Nanobody substitutions against a LAGLIDADG homing endonuclease

Target, homing endonuclease LAGLIDADG domain-containing protein: MFYKKGKKVISPNIKKYITPLALAIFIMDDGGWAKPGVRIATNNFKLEEVQLLAEILKRKYNLDCTVQKIATVGQYSLYIKGLAVPALQKLILPHFHTSMYYKLGL

Starting nanobody, numbered sequentially along its chain: QVQLVETGGGLVQPGGSLRLSCTASGFSLSIQLVTWYRQAPGKQRELVAVISPKRNLTNYTDSVRGRFTISRDNTKNMVYLQMNSLKPEDTAVYYCNVFLNDSWGQGTQVTVSS

Computed backbone of the complex, before any changes:
């Protein structure tokens, strides 16, 4: 069992519910273009939660991404690398509002 | 620790309406991506509707689009699913959950029967 630092044990079933639709909504709300990639503001998540999301994106969707510290201690962002952006676009654009395409570099 | 509670289910005739409520203890829904799911007997749990925390962006599975409305009331720490024009195929246990949470509530039963 991996130990989450806030007492929550992360279920293997979380991967099932990180769908393209959910990811699209999440990025439209909290994401943005950070040339050449896409950054998701994950300020409200613990490190292990951001690491889990990064692992799910890599394993389920083959989206190469990194967990990055931001200026506020104990807070992190998720950066989807530029080489993964075309695959990300294919995955989530069907669920994206056209007015927000700029968040994906479009 | 997140605990989710779903209420508002019941038995209704086809064409009827119900409003489901989702609340959480120990946790604010105002900062969370909240999703309603449903699980019919013998089927896998499926996404029904989603609402984002900052912009209140919504989306729906195709079978409920135009009939169901997800909404949020942050003053009450609640998320709702208004279900109109209910059909027998909407019969299921309905659950709410938040992004990255693996704990499920008991759900609330919706039964649509003539």
């Amino acid at each position: 069992m991996f130990y989450k630092k806030g007492k929550k044990v992360i279920s293997p079933n979380i991967k099932k519910y990180i769908t393209p639709l959910a990811l699209a909504i999440f990025i439209m709300d909290d994401g943005g273009w950070a040339k050449p990639g896409v950054r998701i503001a994950t300020n409200n998540f613990k490190l292990e939660e951001v690491q889990l999301l990064a692992e799910i994106l890599k394993r389920k969707y083959n989206l190469d991404c990194t967990v990055q510290k931001i200026a506020t201690v104990g807070q992190y962002s998720l950066y989807i690398k530029g080489l993964a952006v075309p695959a990300l676009q294919k995955l989530i654009l069907p669920h994206f509002h056209t007015s927000m395409y700029y968040k994906l570099g479009l | 620790q997140v605990q989710l509670v779903e209420t508002g289910g019941g038995l209704v005739q086809p064409g009827g309406s119900l409003r489901l409520s989702c609340t959480a203890s120990g946790f604010s829904l105002s900062i969370q991506l909240v999703t309603w799911y449903r699980q019919a007997p013998g089927k896998q749990r499926e996404l029904v509707a989603v609402i984002s925390p900052k912009r209140n962006l919504t989306n729906y599975t195709d079978s409920v689009r135009g009939r169901f409305t997800i909404s949020r009331d942050n003053t009450k720490n609640m998320v709702y699913l208004q279900m109109n024009s209910l059909k027998p195929e909407d019969t299921a246990v309905y659950y709410c959950n938040v992004f990255l949470n693996d704990s499920w509530g008991q759900g609330t039963q919706v039964t649509v029967s003539s």

All structures and all effects of sequence changes described here were predicted by computation rather than measured.

Step 1. In the computational screen, P53R/T58S was predicted to strengthen binding. In CDR2, P53 had only grazed target D29, whereas R53 hydrogen-bonded to it through the backbone and formed a salt bridge with target D30. Position 58 remained in marginal contact with target I25. An arginine beside two aspartates was the likelier source of the gain, although neither substitution was tried alone. The pair became the incumbent.

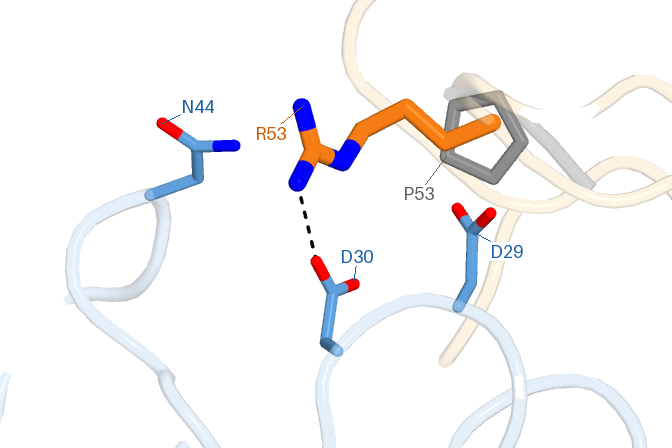
P53R beside target D29, D30 and N44, with the old side chain gray, the new one orange and target residues blue. Only one of the repeated predictions is pictured each time, with dashes for its possible hydrogen bonds; the text counts only contacts that most of the models share.

Step 2. Compared with the incumbent, N59Y in CDR2 gave about equivalent predicted binding. The tyrosine kept the asparagine's packing on target L21 and I25, reached M28, and hydrogen-bonded to H97 and the H95 backbone. However, binder S52 lost its hold on target D29, which may have offset these additions. N59 was retained.

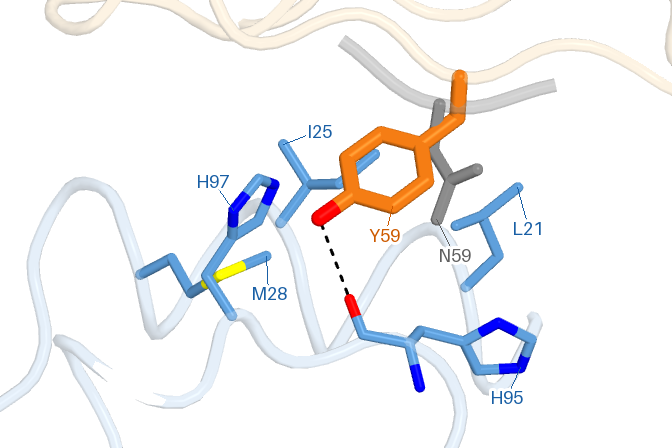
N59Y with target L21, I25, M28, H95 and H97.

Step 3. For L57I/F99W, the computed change in binding was an increase. In CDR3, F99 had rested on target I18, F26, F45 and L53. W99 kept I18 and F26, traded the others for Y17 and A22, and hydrogen-bonded to the Y17 backbone. I57 in CDR2 touched target M28 and M100, as leucine had. The larger ring plausibly suited this hydrophobic surface, but its contribution was not isolated. Both substitutions were carried forward.

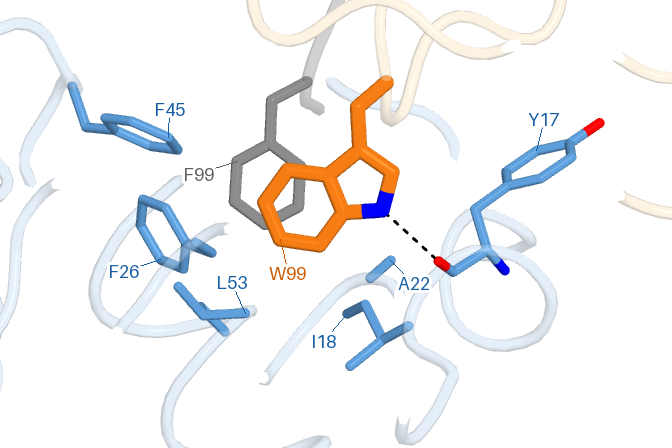
F99W among target Y17, I18, A22, F26, F45 and L53.

Step 4. The V50W/R55S substitutions in CDR2 greatly reduced predicted affinity, and the variant could not be placed reliably on the target. V50 had sat against target L21 and I25, and R55 had made a backbone hydrogen bond to target D29. Crowding by tryptophan, loss of the arginine, or both could have been responsible. The pair was discarded.

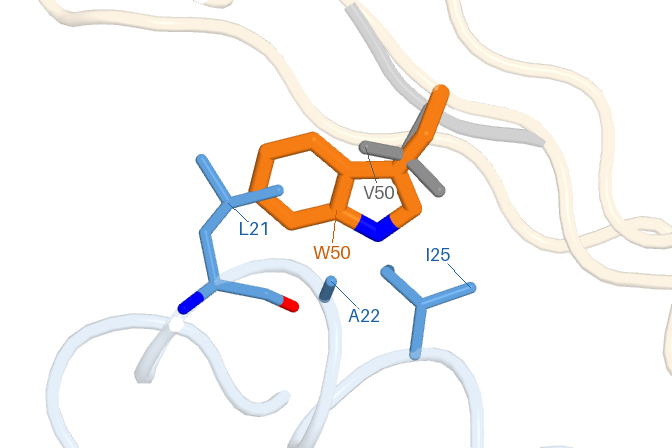
V50W, laid onto the earlier design's pose, with target L21, A22 and I25.

Step 5. According to the structural model, R55P sharply decreased binding. Proline has no amide hydrogen to donate and restricts the backbone, and P55 held no stable contact where R55 had bonded to target D29. Binder S52 also lost its hydrogen bond to D29, and K54 its salt bridge to target D30, suggesting a disturbance across the loop. R55 stayed, despite lying near the like charge of target K103.

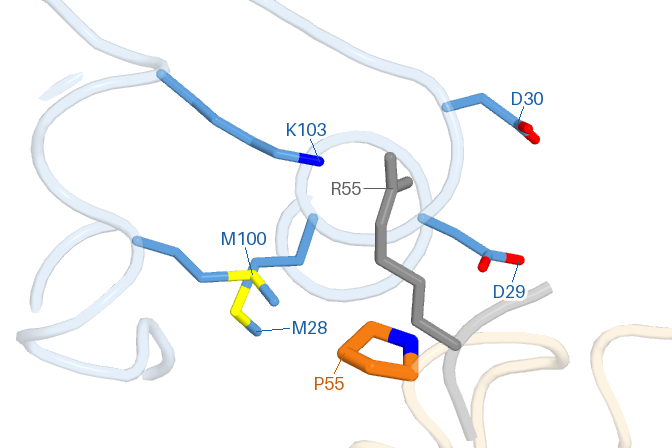
R55P with target M28, D29, D30, M100 and K103.

Step 6. L33M/S52E was predicted to weaken binding severely and yielded no dependable complex. L33 in CDR1 had packed against target F26, and S52 had hydrogen-bonded to target D29. Glutamate would bring a longer, negative side chain up to that aspartate, a plausible conflict, though the methionine may have contributed. Neither was kept.

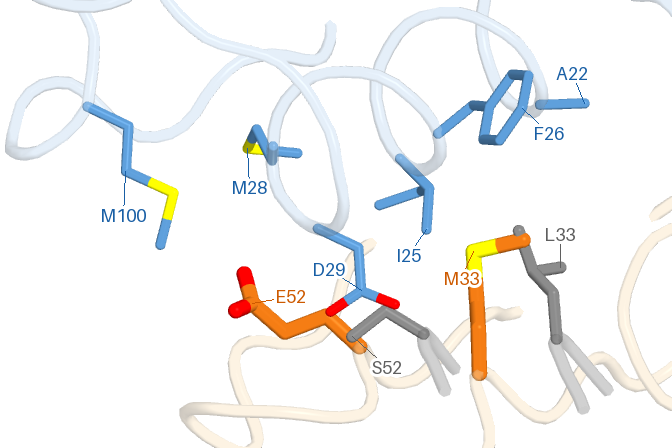
L33M/S52E with target A22, I25, F26, M28, D29 and M100.

Step 7. Relative to the incumbent, R55N/L100Y produced far looser predicted binding, with no settled arrangement of the chains. The pair altered both the arginine at target D29 and a CDR3 leucine lying on target I14 and I18. Tyrosine may have fitted that aliphatic patch poorly, but step 5 had shown that a change at position 55 could be costly by itself. The incumbent stood.

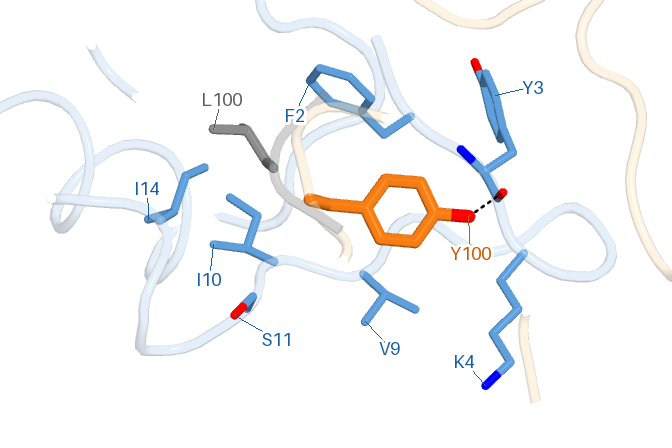
L100Y with target F2, Y3, K4, V9, I10, S11 and I14.

Step 8. The modelled change for F27R/D102E was a decrease in binding. D102 in CDR3 had hydrogen-bonded to target N13 and Y17, while the longer glutamate lay on S11 and I14 and bonded to the M1 backbone. Binder W99 and L100 each lost packing as well. Position 27 in CDR1 had no lasting contact in either form, yet could not be excluded as a cause. Both were dropped.

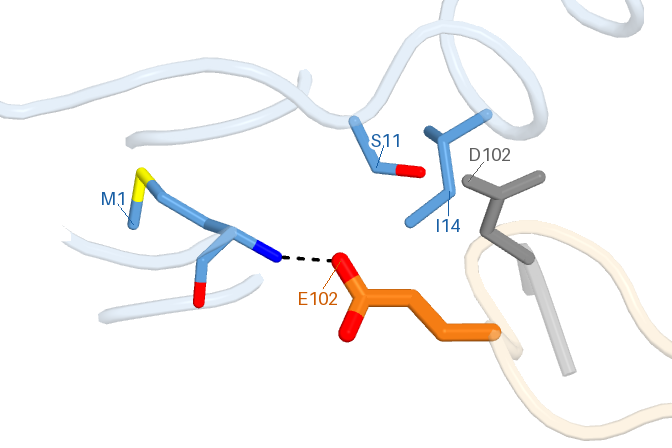
D102E with target M1, S11 and I14, the old binder laid onto the new pose.

Step 9. The I57V substitution markedly reduced predicted affinity and was rejected. Valine still touched target M28 and M100, but binder S52 and R55 both lost their hydrogen bonds to target D29. The extra carbon of isoleucine, shared by the original leucine, may have helped seat CDR2 against that aspartate.

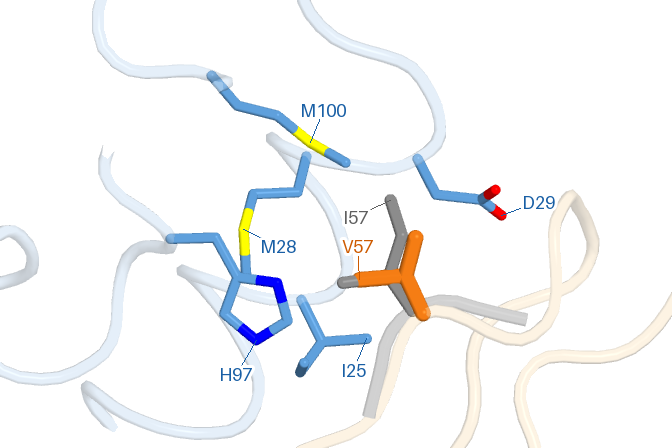
I57V with target I25, M28, D29, H97 and M100.

Step 10. In the model, I57E/L100S strongly decreased binding and left the binder's position uncertain. I57 had packed on target M28 and M100, and binder L100 on target I14 and I18. Polar replacements would be expected to suit both nonpolar patches poorly, though their effects were not separated. The pair was set aside.

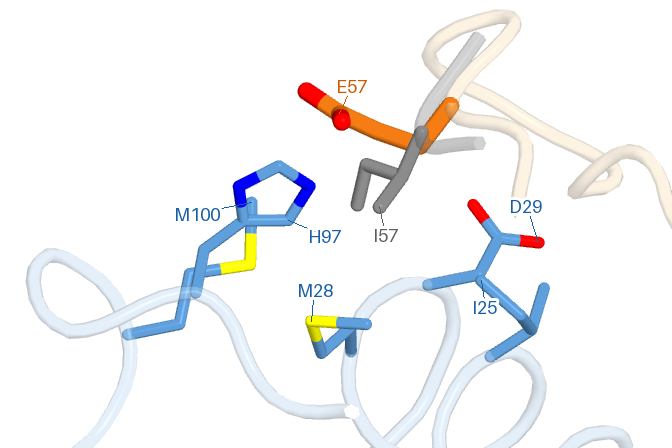
I57E with target I25, M28, D29, H97 and M100.

Step 11. The screen predicted much weaker binding for S52R/K54Y, without a credible docked structure. Both original residues had hydrogen-bonded to target D29, and K54 had also paired with target D30. Arginine offered a complementary charge but was perhaps too large for the serine's place, while tyrosine gave up the lysine's charge. Neither was adopted.

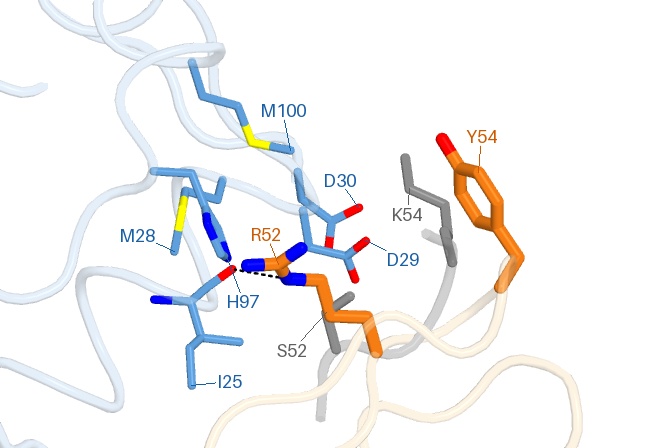
S52R/K54Y with target I25, M28, D29, D30, H97 and M100.

Step 12. Against the incumbent, I31Y/S52I gave far looser computed binding, and no reliable complex emerged. I31 in CDR1 had made no persistent contact, so suspicion fell mainly on isoleucine at 52, which added bulk and lacked a hydroxyl for target D29. The incumbent was unchanged.

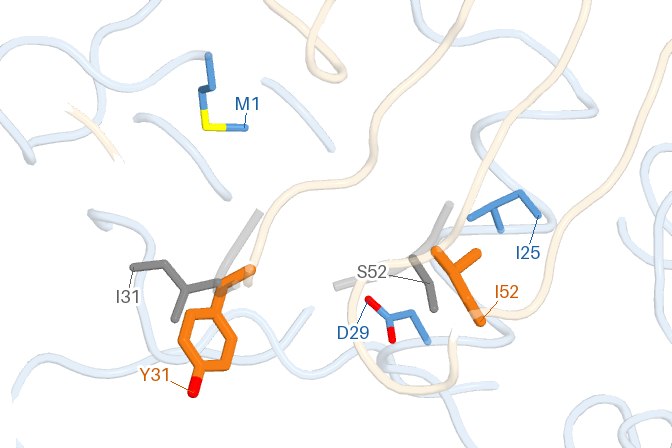
I31Y/S52I with target M1, I25 and D29.

Step 13. For G26Q/S52Y, the predicted change was a large decrease, again with no trustworthy placement, and the pair was rejected. G26 in CDR1 had not engaged the target steadily. Acidic, basic, aliphatic and aromatic replacements of S52 had now all accompanied this outcome. That suggested a need for a small residue beside target D29, although each had come with a second substitution.

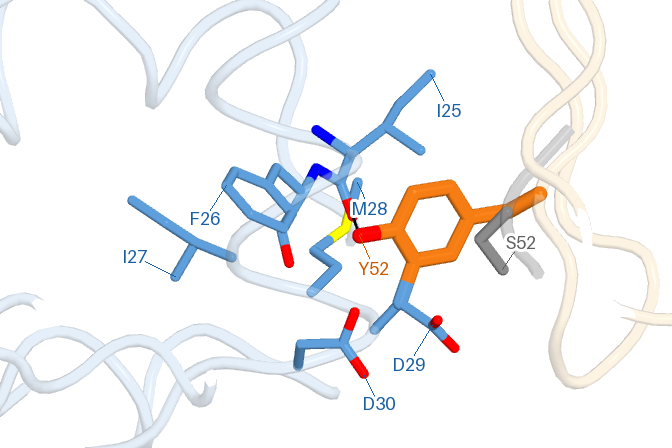
S52Y with target I25, F26, I27, M28, D29 and D30.

Step 14. The Q32V/K54E substitutions reduced predicted affinity and were not retained. E54 kept the backbone hydrogen bond to target D29 but exchanged the salt bridge with D30 for a like charge near D29. Binder S52 and R55 lost their bonds to that residue. V32 in CDR1 merely brushed target M1, where glutamine had held no regular contact, so repulsion seemed the likelier cause.

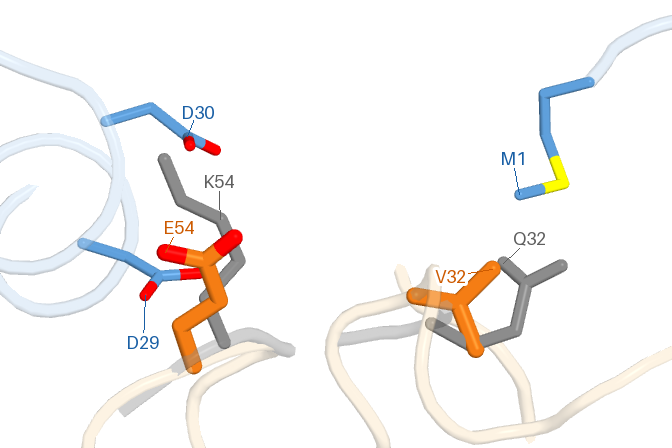
Q32V/K54E with target M1, D29 and D30.

Step 15. According to the model, F27Q decreased binding. Neither side chain contacted the target consistently, and the only change was added packing of binder L33 on target I25, so the contacts did not explain the result. Taken with step 8, it hinted that F27, which was kept, supported the shape of CDR1.

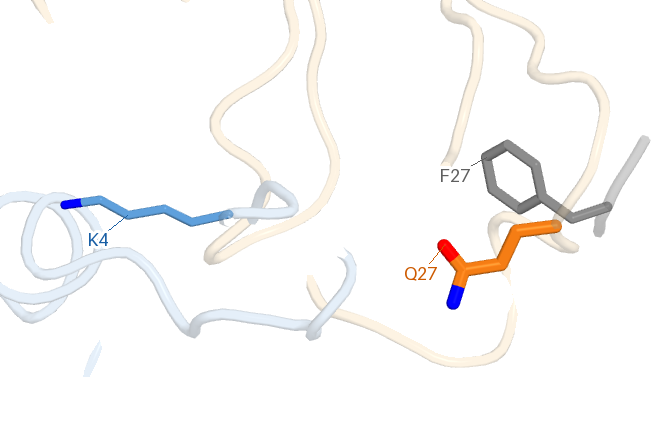
F27Q with target K4.

Step 16. I31F/N59R was predicted to weaken binding. R59 reproduced the asparagine's packing on target L21 and I25 and its bond to the H95 backbone, and position 31 remained without a stable partner. Binder S52 lost contact with target D29, as in step 2, so larger residues at 59 may have displaced it. The pair was discarded.

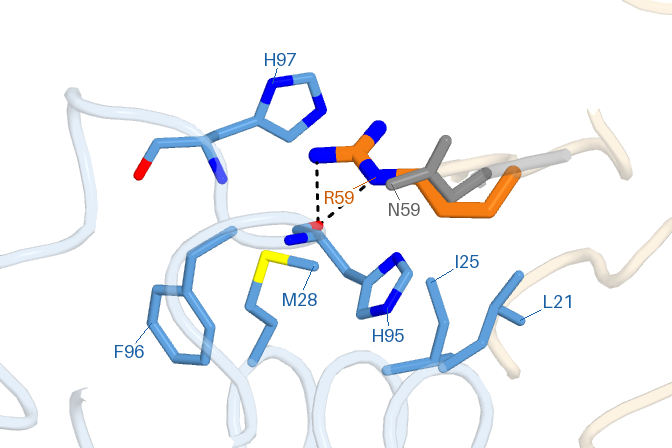
N59R with target L21, I25, M28, H95, F96 and H97.

Step 17. Compared with the incumbent, Q32R produced tighter predicted binding. Where glutamine had lacked a steady partner, arginine hydrogen-bonded to the backbone of target N44, packed on F45 and formed a salt bridge with E49. Its long, positively tipped side chain appeared well matched to an aromatic ring beside an acid. Binder I31 also gained packing on target N44, although N59 and W99 lost hydrogen bonds. This variant became the incumbent.

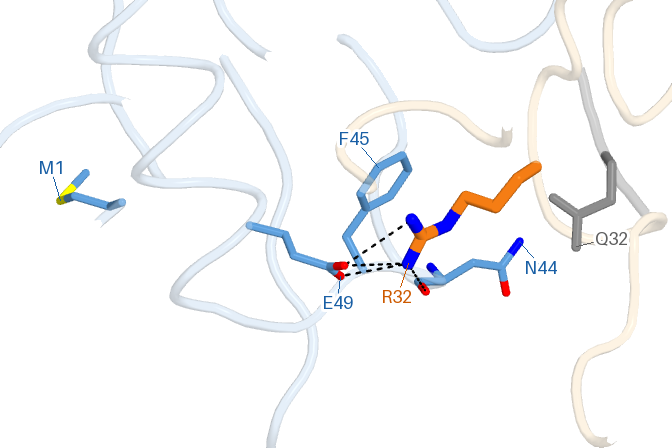
Q32R with target M1, N44, F45 and E49.

Step 18. The computed effect of R32S/L100A was a large decrease in binding. Serine kept none of the arginine's contacts with target N44, F45 and E49. Binder L100, by then lying on F45 and E49, retained only F45 as alanine. Shortening both side chains probably left this patch poorly covered, and the pair was rejected.

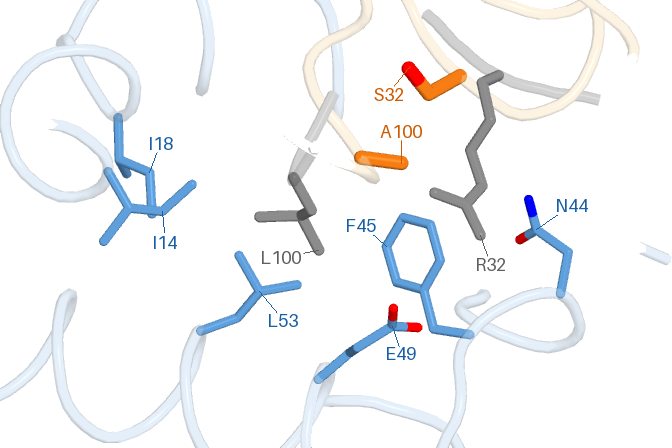
R32S/L100A with target I14, I18, N44, F45, E49 and L53.

The best design overall was that of step 17, carrying Q32R/P53R/L57I/T58S/F99W. It had a confidently modelled interface and was predicted to bind far better than the starting nanobody.

Final sequence: QVQLVETGGGLVQPGGSLRLSCTASGFSLSIRLVTWYRQAPGKQRELVAVISRKRNISNYTDSVRGRFTISRDNTKNMVYLQMNSLKPEDTAVYYCNVWLNDSWGQGTQVTVSS

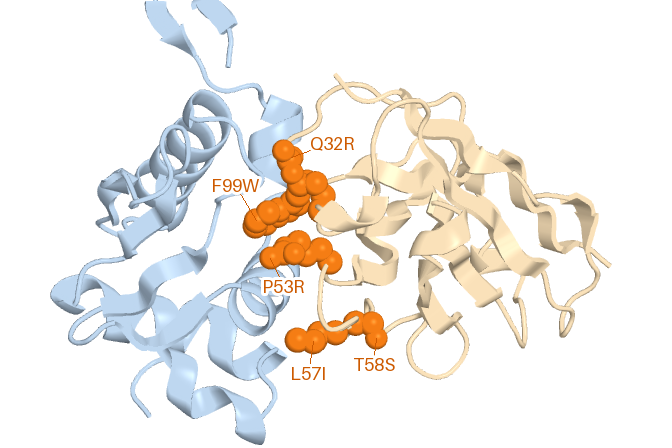
The whole final complex, with the target pale blue, the binder pale orange and side chains differing from the start shown as orange spheres.

The predictions favored positive charge at two acidic sites on the target. At D29 and D30, the preferred CDR2 had a small hydrogen-bonding serine at 52, followed by R53, K54 and R55, whose backbones all bonded to D29. At target E49 and F45, the preference was for arginine at binder position 32, the only gain traced to a single substitution.

Elsewhere they favored well-fitted hydrophobic side chains: tryptophan at 99 against target I18, A22, L23, F26 and L53, leucine at 100 on F45, and isoleucine at 57 on M28 and M100. Binder L33, L47 and V50 covered target L21, I25 and F26, while framework Y37, R45 and W104 packed on target Y17.

The predictions disfavored proline at 55, valine at 57 and replacement of F27, even though F27 made no steady contact. On the weaker evidence of paired substitutions, they also disfavored bulk at 50 or 52, acids at 52, 54 or 57, and small or polar residues at 100. Added contacts were no guarantee of better predicted binding when they came at the expense of the hydrogen bonds to target D29.